# Fitting a minibinder to archaeal initiation factor 2β

This site on archaeal translation initiation factor 2 subunit beta poses a mixed chemical problem. Greasy side chains lie among charged ones, across both helices and loops, and covering them means displacing water from their polar neighbours.

Target sequence: MDDSRYEMLLQRLYSKIPARSEKGAFRLEIPQPDVVWSGNRTILRNFDDYPKILRRDPEKLLLFLAKEIGTSANIVNEKAFFVGKWESTIFHSLLQKYIKEYVVCPVCNSPDTRVEKVKRLVFLTCEACGARSPIKGKFV

Starting 90-residue minibinder: HMKKFLRRLRQIIRLIVREVRNIMGRSMKKYAELKREFYESIRRAREARGNPKEAKRILKDILDKVKEAFRDDPGAVEILDILWELVDVL

The predicted pose of the binder on its target:
């Protein structure tokens, strides 16, 4: 097949995917945080969606959120509970920060990555480009 | 020739990974085993990049399996068919 067929198929694909993409080829969509307050606590009701989407350890993601906010947190029944009244916008910002720092491949910017632990070393392994990049394991 | 093939293979793999993630992510069903098989196939195709026929075969096979799993989703089938054709013309 010639180069024009390849480019035509790419153009055809891109005409279909703008409805499913947010920004650029590698933007990851995350659900809006579903936040309610109960007394002096914040409940992130859809917390469990994020470790599933990101393919990350839920306790490590919770640790990151709690540390960044500066509060105590725990998981009960797939929901995350935080001490204090915190707005949904802070969770969205911190989830985006986590994605940028611990999920996105530094070589190709794909969010399709997994964590590999080999002995005492931790790697971010990209499913899209195959790169293995060392990362700190505290929050993964 | 091989440089163009490798560049296009990299591009197509990135598109396949992204679009299959989106298709599976919008489904209410859990696809744990299909996801594992999918990512294993992607790794195998990348490892086979020095053998274009084998790399293309691996990608076509996993795209066929994903298409069968989503055969009742016409939007997904359309995207998967275009991706299959992209692999075919590499």
């Amino acid at each position: 097949m010639d180069d024009s067929r390849y480019e035509m198929l790419l153009q055809r694909l891109y005409s279909k995917i703008p409805a499913r993409s947010e920004k650029g080829a590698f933007r990851l969509e995350i659900p809006q945080p579903d936040v309610v307050w109960s007394g002096n606590r914040t409940i992130l009701r859809n917390f469990d969606d994020y470790p599933k989407i990101l393919r990350r350890d839920p306790e490590k993601l919770l640790l990151f959120l709690a540390k960044e906010i500066g509060t105590s947190a725990n998981i009960v029944n797939e929901k995350a509970f935080f001490v204090g009244k915190w707005e949904s916008t802070i969770f969205h910002s911190l989830l985006q920060k986590y994605i940028k720092e611990y999920v996105v491949c530094p070589v190709c910017n794909s969010p399709d990555t997994r964590v590999e632990k080999v002995k005492r070393l931790v790697f971010l392994t990209c499913e899209a480009c195959g790169a293995r990049s060392p990362i700190k394991g505290k929050f993964v | 020739h091989m440089k163009k093939f490798l560049r296009r293979l990299r591009q197509i793999i990135r598109l396949i990974v992204r679009e299959v993630r989106n298709i599976m992510g919008r489904s209410m069903k859990k696809y744990a085993e299909l996801k594992r098989e999918f990512y294993e196939s992607i790794r195998r195709a990348r490892e086979a990049r020095g053998n274009p026929k084998e790399a293309k075969r691996i990608l076509k096979d996993i795209l066929d399996k994903v298409k069968e799993a989503f055969r009742d989703d016409p939007g997904a089938v359309e995207i998967l068919d275009i991706l299959w054709e992209l692999v075919d013309v590499l």

Every structure and outcome here is computed by a model, with no binding measured. Each variant is built on the incumbent, the best design so far, and compared with it. Substitutions always refer to the binder.

## Variant 1

Q: What comes of replacing two arginines with R18A/R36D?

A: Binding becomes more likely, by the model. On helix 1, A18 gives up a hydrogen bond to the backbone of target A25, while position 36 has no steady contact either way. Binder E19 gains a salt bridge to target R27, and binder Y31 engages target I53, which may outweigh the loss. Both substitutions carry forward.

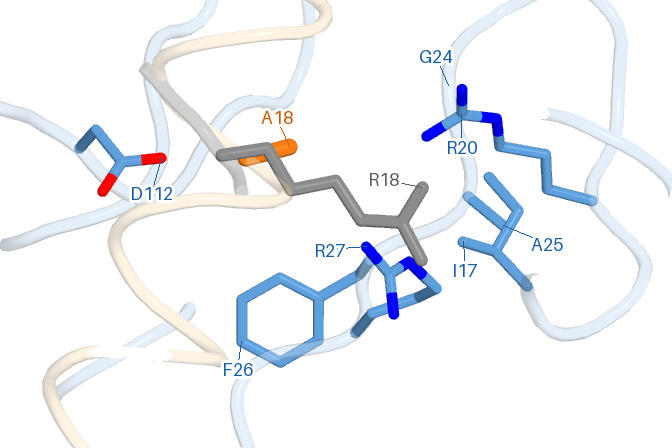
R18A near target A25, R27 and D112, with the old side chain gray, the new one orange and target residues blue. The close-ups each come from a single predicted structure, whose polar contacts are dashed; the text follows the consensus of the predictions, so the two can differ.

## Variant 2

Q: How does helix 1 take the rings of K4H/Q11F?

A: The predicted chance of binding is about the same, so the incumbent stays. H4 loses the salt bridge to target D3. F11 still rests against target L10 but drops the hydrogen bond to target Y6. Neither polar link appears essential.

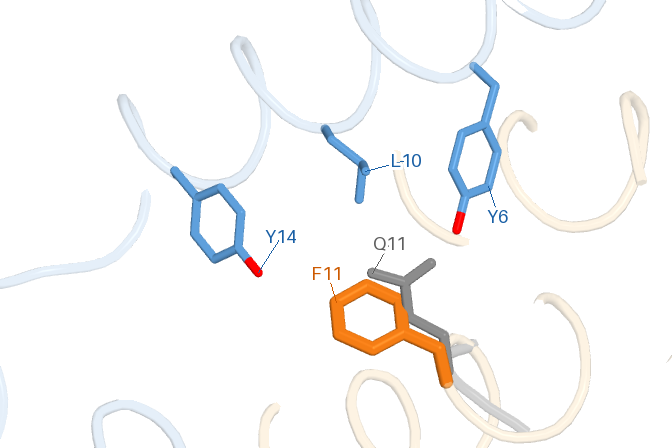
Q11F beside target Y6, L10 and Y14.

## Variant 3

Q: What does Y39F/R46E do on helix 2?

A: The model finds this variant far less likely to bind, and it is dropped. F39 retains packing but lacks the hydroxyl that bonded to target D112. E46 cannot replace arginine's hydrogen bonds to the backbone of target E127 and A128, and brings negative charge near an acidic residue. Either change could be responsible.

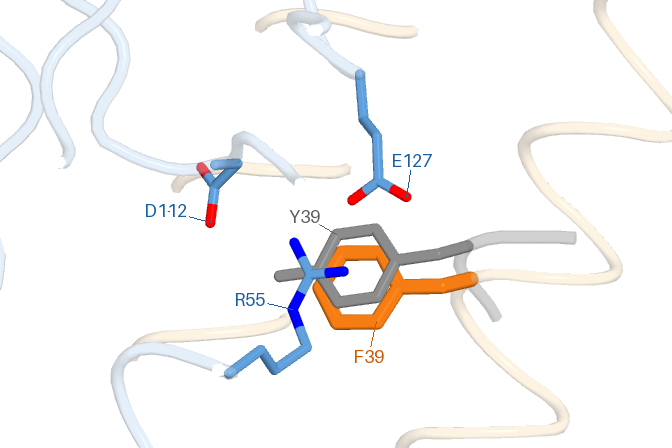
Y39F with target R55, D112 and E127.

## Variant 4

Q: Where does Q11E/E19Y/M28F leave the design?

A: It is about as likely to bind, by the model, and the incumbent stands. E11 still bonds to target Y6. Y19 trades salt bridges for wider packing and a backbone hydrogen bond at target I17, while F28 loses target I53. Gains and losses may cancel.

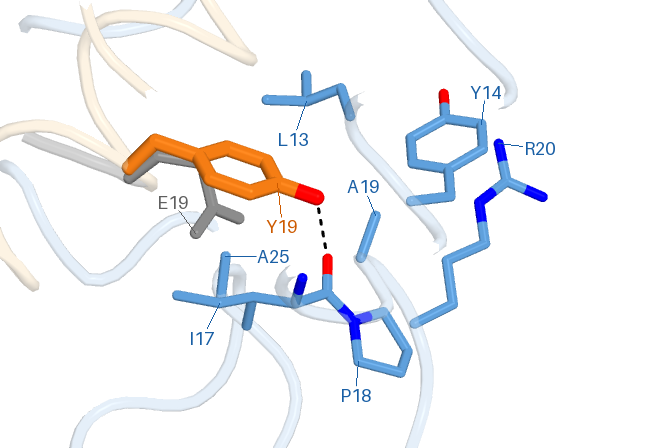
E19Y among target L13, I17, R20 and A25.

## Variant 5

Q: How do the nonpolar substitutions I12V/A32L/G50F fare?

A: The model rates binding more likely, making this the incumbent. V12 keeps contact with target Y6, and F50, in a loop, finds no steady partner. On helix 2, L32 reaches target K52, which alanine did not. Packing against lysine's hydrocarbon stem is a plausible benefit, though it is not isolated here.

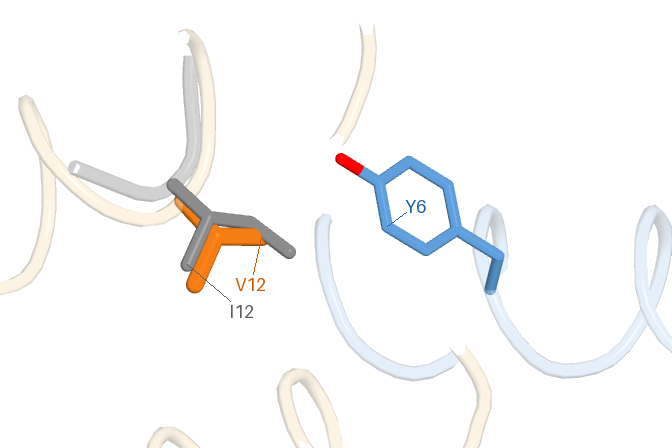
I12V next to target Y6.

## Variant 6

Q: What happens when I13V/R21V shortens two helix 1 side chains?

A: This design is predicted to be less likely to bind and is set aside. Position 13 only grazes the target in either form. V21 touches target R27 but loses arginine's hydrogen bond to that backbone and its salt bridge to target D112, the likelier source of the cost.

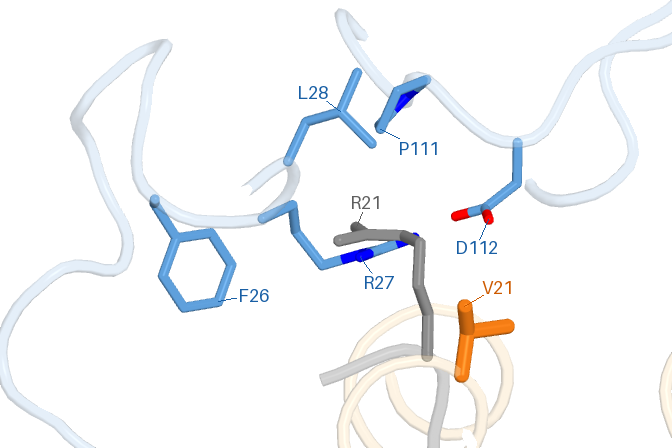
R21V with target R27, P111 and D112.

## Variant 7

Q: What is the effect of Q11I/R14F/V89M?

A: Binding is less likely in the model, so the incumbent remains. F14 gains packing around target F26 and C108, but I11 loses the hydrogen bond to target Y6, and M89 exchanges target L9 for D2. Binder V12 also leaves target Y6. A looser fit along the target helix may be the reason.

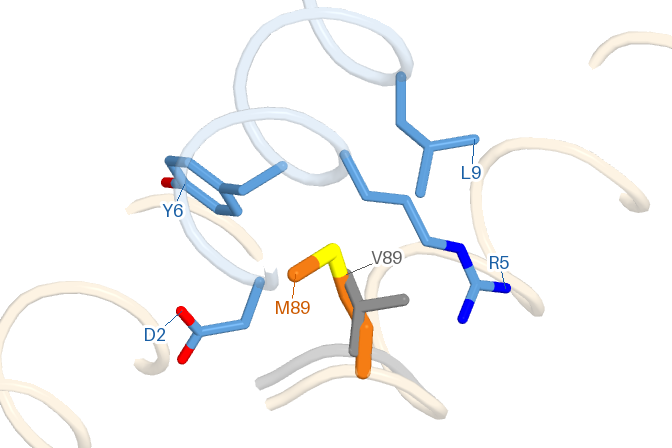
V89M alongside target D2, R5, Y6 and L9.

## Variant 8

Q: Does E19W/I82L shift the prediction?

A: The modelled likelihood of binding holds level, and neither substitution is kept. W19 spreads over target L13, K16, I17 and F26 but gives up a salt bridge to target R20. On helix 4, L82 adds target K16. Polar links lost elsewhere may offset the extra packing.

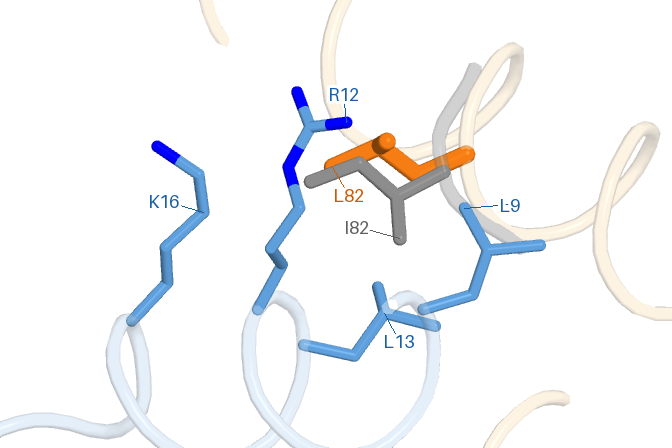
I82L near target R12, L13 and K16.

## Variant 9

Q: What follows from V17K/E19G/E85F?

A: By the model, binding becomes far less likely, and the variant is discarded. Previously, V17 lay against target D112 and A128, while E19 and E85 paired with target arginines. The new complex cannot be placed reliably, so its contacts explain nothing. Crowding by lysine, helix destabilization by glycine and lost charge pairs are all possibilities.

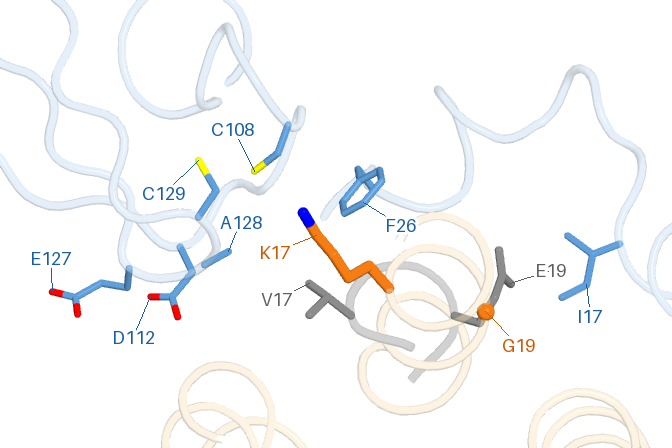
V17K/E19G with target I17, D112 and A128.

## Variant 10

Q: What does G25L do alone?

A: It makes the design far more likely to bind, by the model, and joins the incumbent. Glycine had no steady contact, whereas leucine settles against target I53. Binder Y31 adds a hydrogen bond to the backbone of target K52, although binder R21 loses some packing. Leucine probably covers exposed hydrophobic surface and may also steady helix 1.

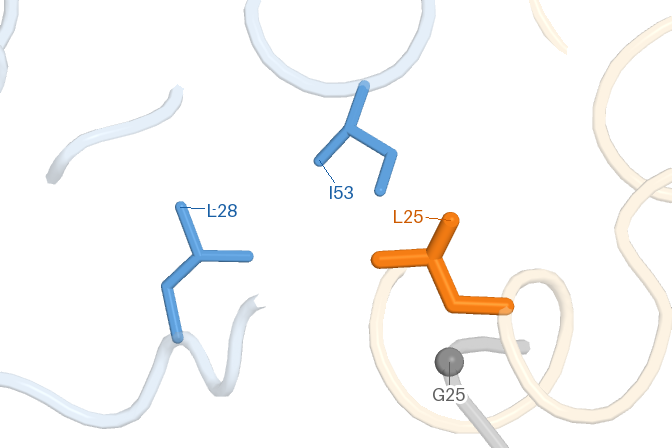
G25L beside target L28 and I53.

## Variant 11

Q: How does Q11K/I13A/L83R compare?

A: The model considers it less likely to bind, so it goes no further. K11 loses target Y6, and A13 has no steady contact. R83 still meets target L13, but puts a charge against a greasy side chain. Added positive charge may suit this lysine- and arginine-bearing target helix poorly.

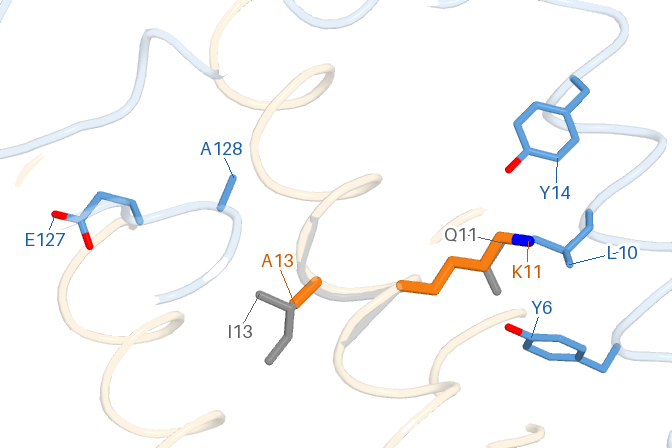
Q11K/I13A with target Y6, L10, E127 and A128.

## Variant 12

Q: What changes with Q11E/M24L?

A: Predicted binding is about as likely as before, and the incumbent stays. E11, shaped much like glutamine, preserves both packing and hydrogen bonding with target Y6. Position 24 has no steady contact with either side chain.

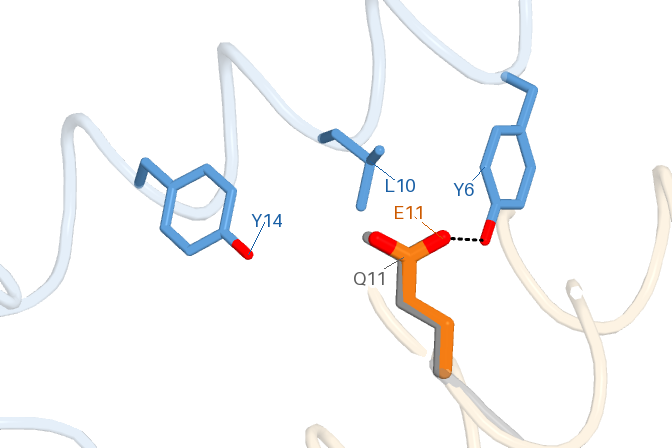
Q11E near target Y6, L10 and Y14.

## Variant 13

Q: What does trimming side chains with L32G/R71K/E78D do?

A: The model sees little difference in the chance of binding, so nothing carries forward. D78 maintains the salt bridge to target K16, and loop position 71 stays uninvolved. G32 loses target K52, but binder M28 picks it up, perhaps compensating. Leucine at 32 thus looks dispensable in this setting.

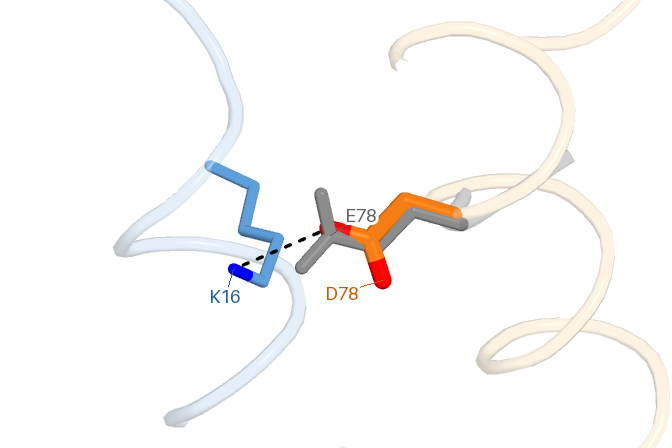
E78D beside target K16.

## Variant 14

Q: How do three tyrosines, R8Y/V17Y/E85Y, perform?

A: They leave the design far less likely to bind, by the model, and are rejected. Y8 and Y85 forfeit salt bridges to target D3, R5 and R12. Y17 swaps target A128 for P111, and binder R21 loses its links to target D112 and R27. Bulk at 17 may disrupt this patch, though no variant tests it alone.

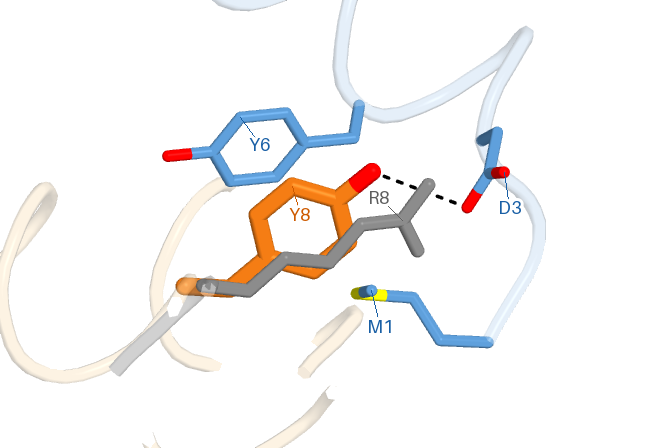
R8Y with target M1, D3 and Y6.

## Variant 15

Q: And R8V by itself?

A: The computed likelihood of binding hardly moves, leaving the incumbent in place. V8 still lies against target M1 and Y6, without the salt bridge to target D3. Losing that bridge alone is therefore unlikely to explain the tyrosine result.

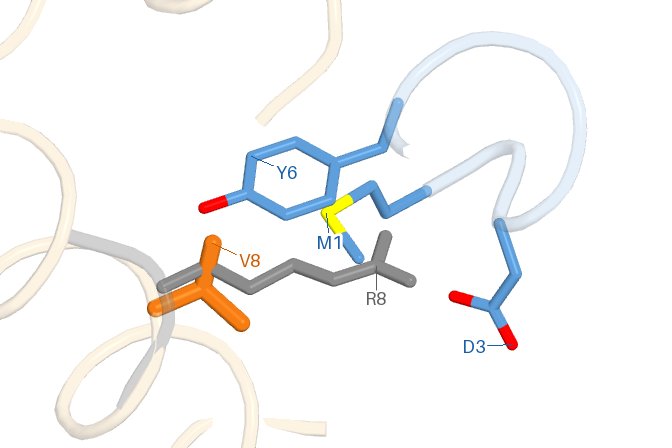
R8V near target M1, D3 and Y6.

## Variant 16

Q: What happens when I82E puts a charge on helix 4?

A: The model calls binding about equally likely, and isoleucine stays. E82 gives up target L13 but forms salt bridges with target R12 and K16. This position seems to border greasy and basic surfaces, so either chemistry serves.

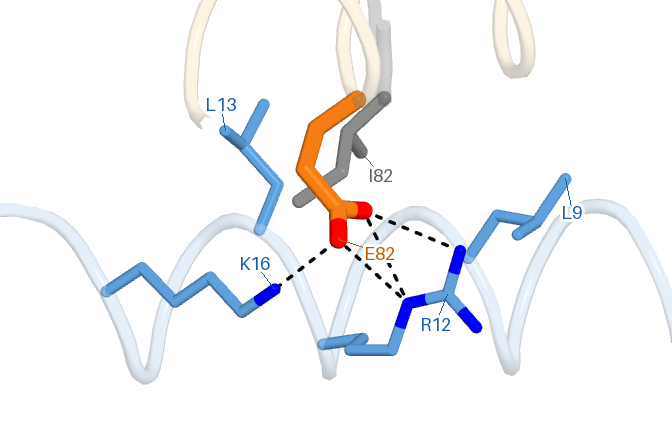
I82E among target R12, L13 and K16.

## Variant 17

Q: How does helix 4 respond to E78D/L83G?

A: Its design is about as likely to bind as the incumbent, by the model, and does not replace it. D78 still pairs with target K16, while G83 loses target L13. That contact appears optional, so any harm from L83R probably reflects arginine's charge or bulk.

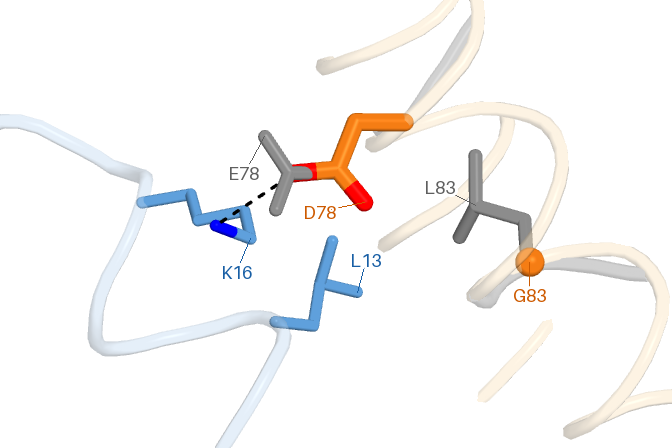
E78D/L83G with target L13 and K16.

## Variant 18

Q: What does R14M bring to helix 1?

A: The predicted prospects of binding are essentially unchanged, so arginine remains. M14 keeps target A128 and adds target F26 and C108. As with phenylalanine here, extra packing comes with no evident benefit.

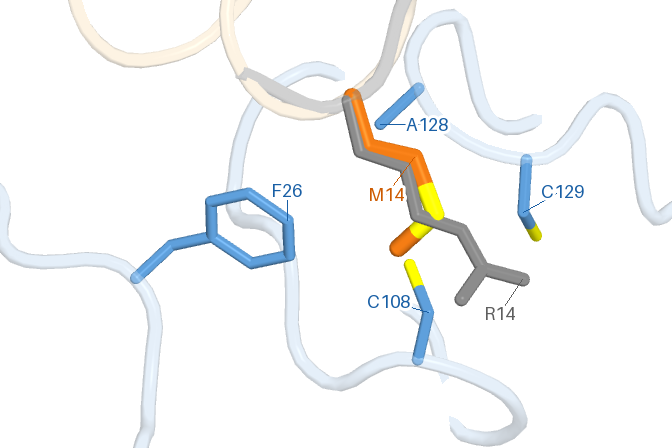
R14M beside target F26, C108 and A128.

## Variant 19

Q: What results from R8H/Y31D/I82L?

A: Binding comes out less likely in the model, and the incumbent holds. H8 retains only target Y6, while L82 keeps the same partners. On helix 2, D31 loses tyrosine's packing against target I53 and its hydrogen bonds to the backbone of target K52 and I53. Binder M28 loses contacts too. Since positions 8 and 82 tolerate other changes, Y31D is the leading suspect.

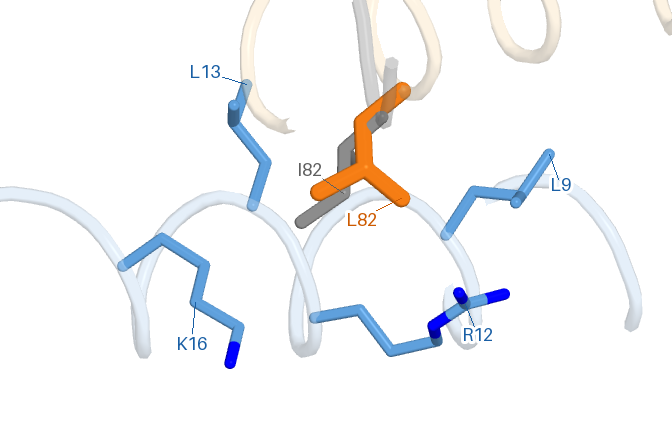
I82L alongside target L9, R12, L13 and K16.

## What this target wants

The best design is variant 10, which carries I12V/R18A/G25L/A32L/R36D/G50F and is far more likely to bind than the start, by the model.

Final sequence: HMKKFLRRLRQVIRLIVAEVRNIMLRSMKKYLELKDEFYESIRRAREARFNPKEAKRILKDILDKVKEAFRDDPGAVEILDILWELVDVL

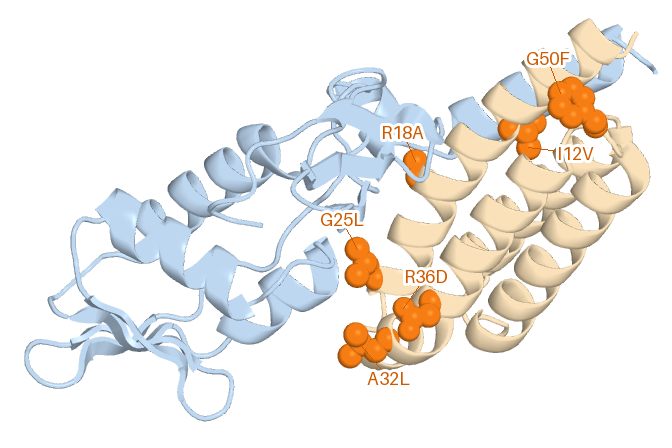
The final complex, with the target pale blue, the binder pale orange and side chains that differ from the start as orange spheres.

The predictions favor covering target I53 with leucine at binder position 25, the only gain traced to a single substitution, and with tyrosine at 31. Around target D112, E127 and A128, they favor a compact valine at binder position 17 and the hydrogen bond donors R21, Y39 and R46. The evidence for all but position 25 comes from combined substitutions.

Along the target's first helix, binder L15, L86 and V89 supply hydrophobic packing, though the first two are never varied. Glutamine or glutamate at binder position 11 bonds to target Y6, and positions 8, 14, 78 and 82 each accept alternatives.

The predictions argue against bulk at binder position 17, acids at 31 or 46, arginine at 83 and removal of the donors facing the target's loops. Extra hydrophobic contact does not help everywhere, and its clearest predicted reward is at target I53.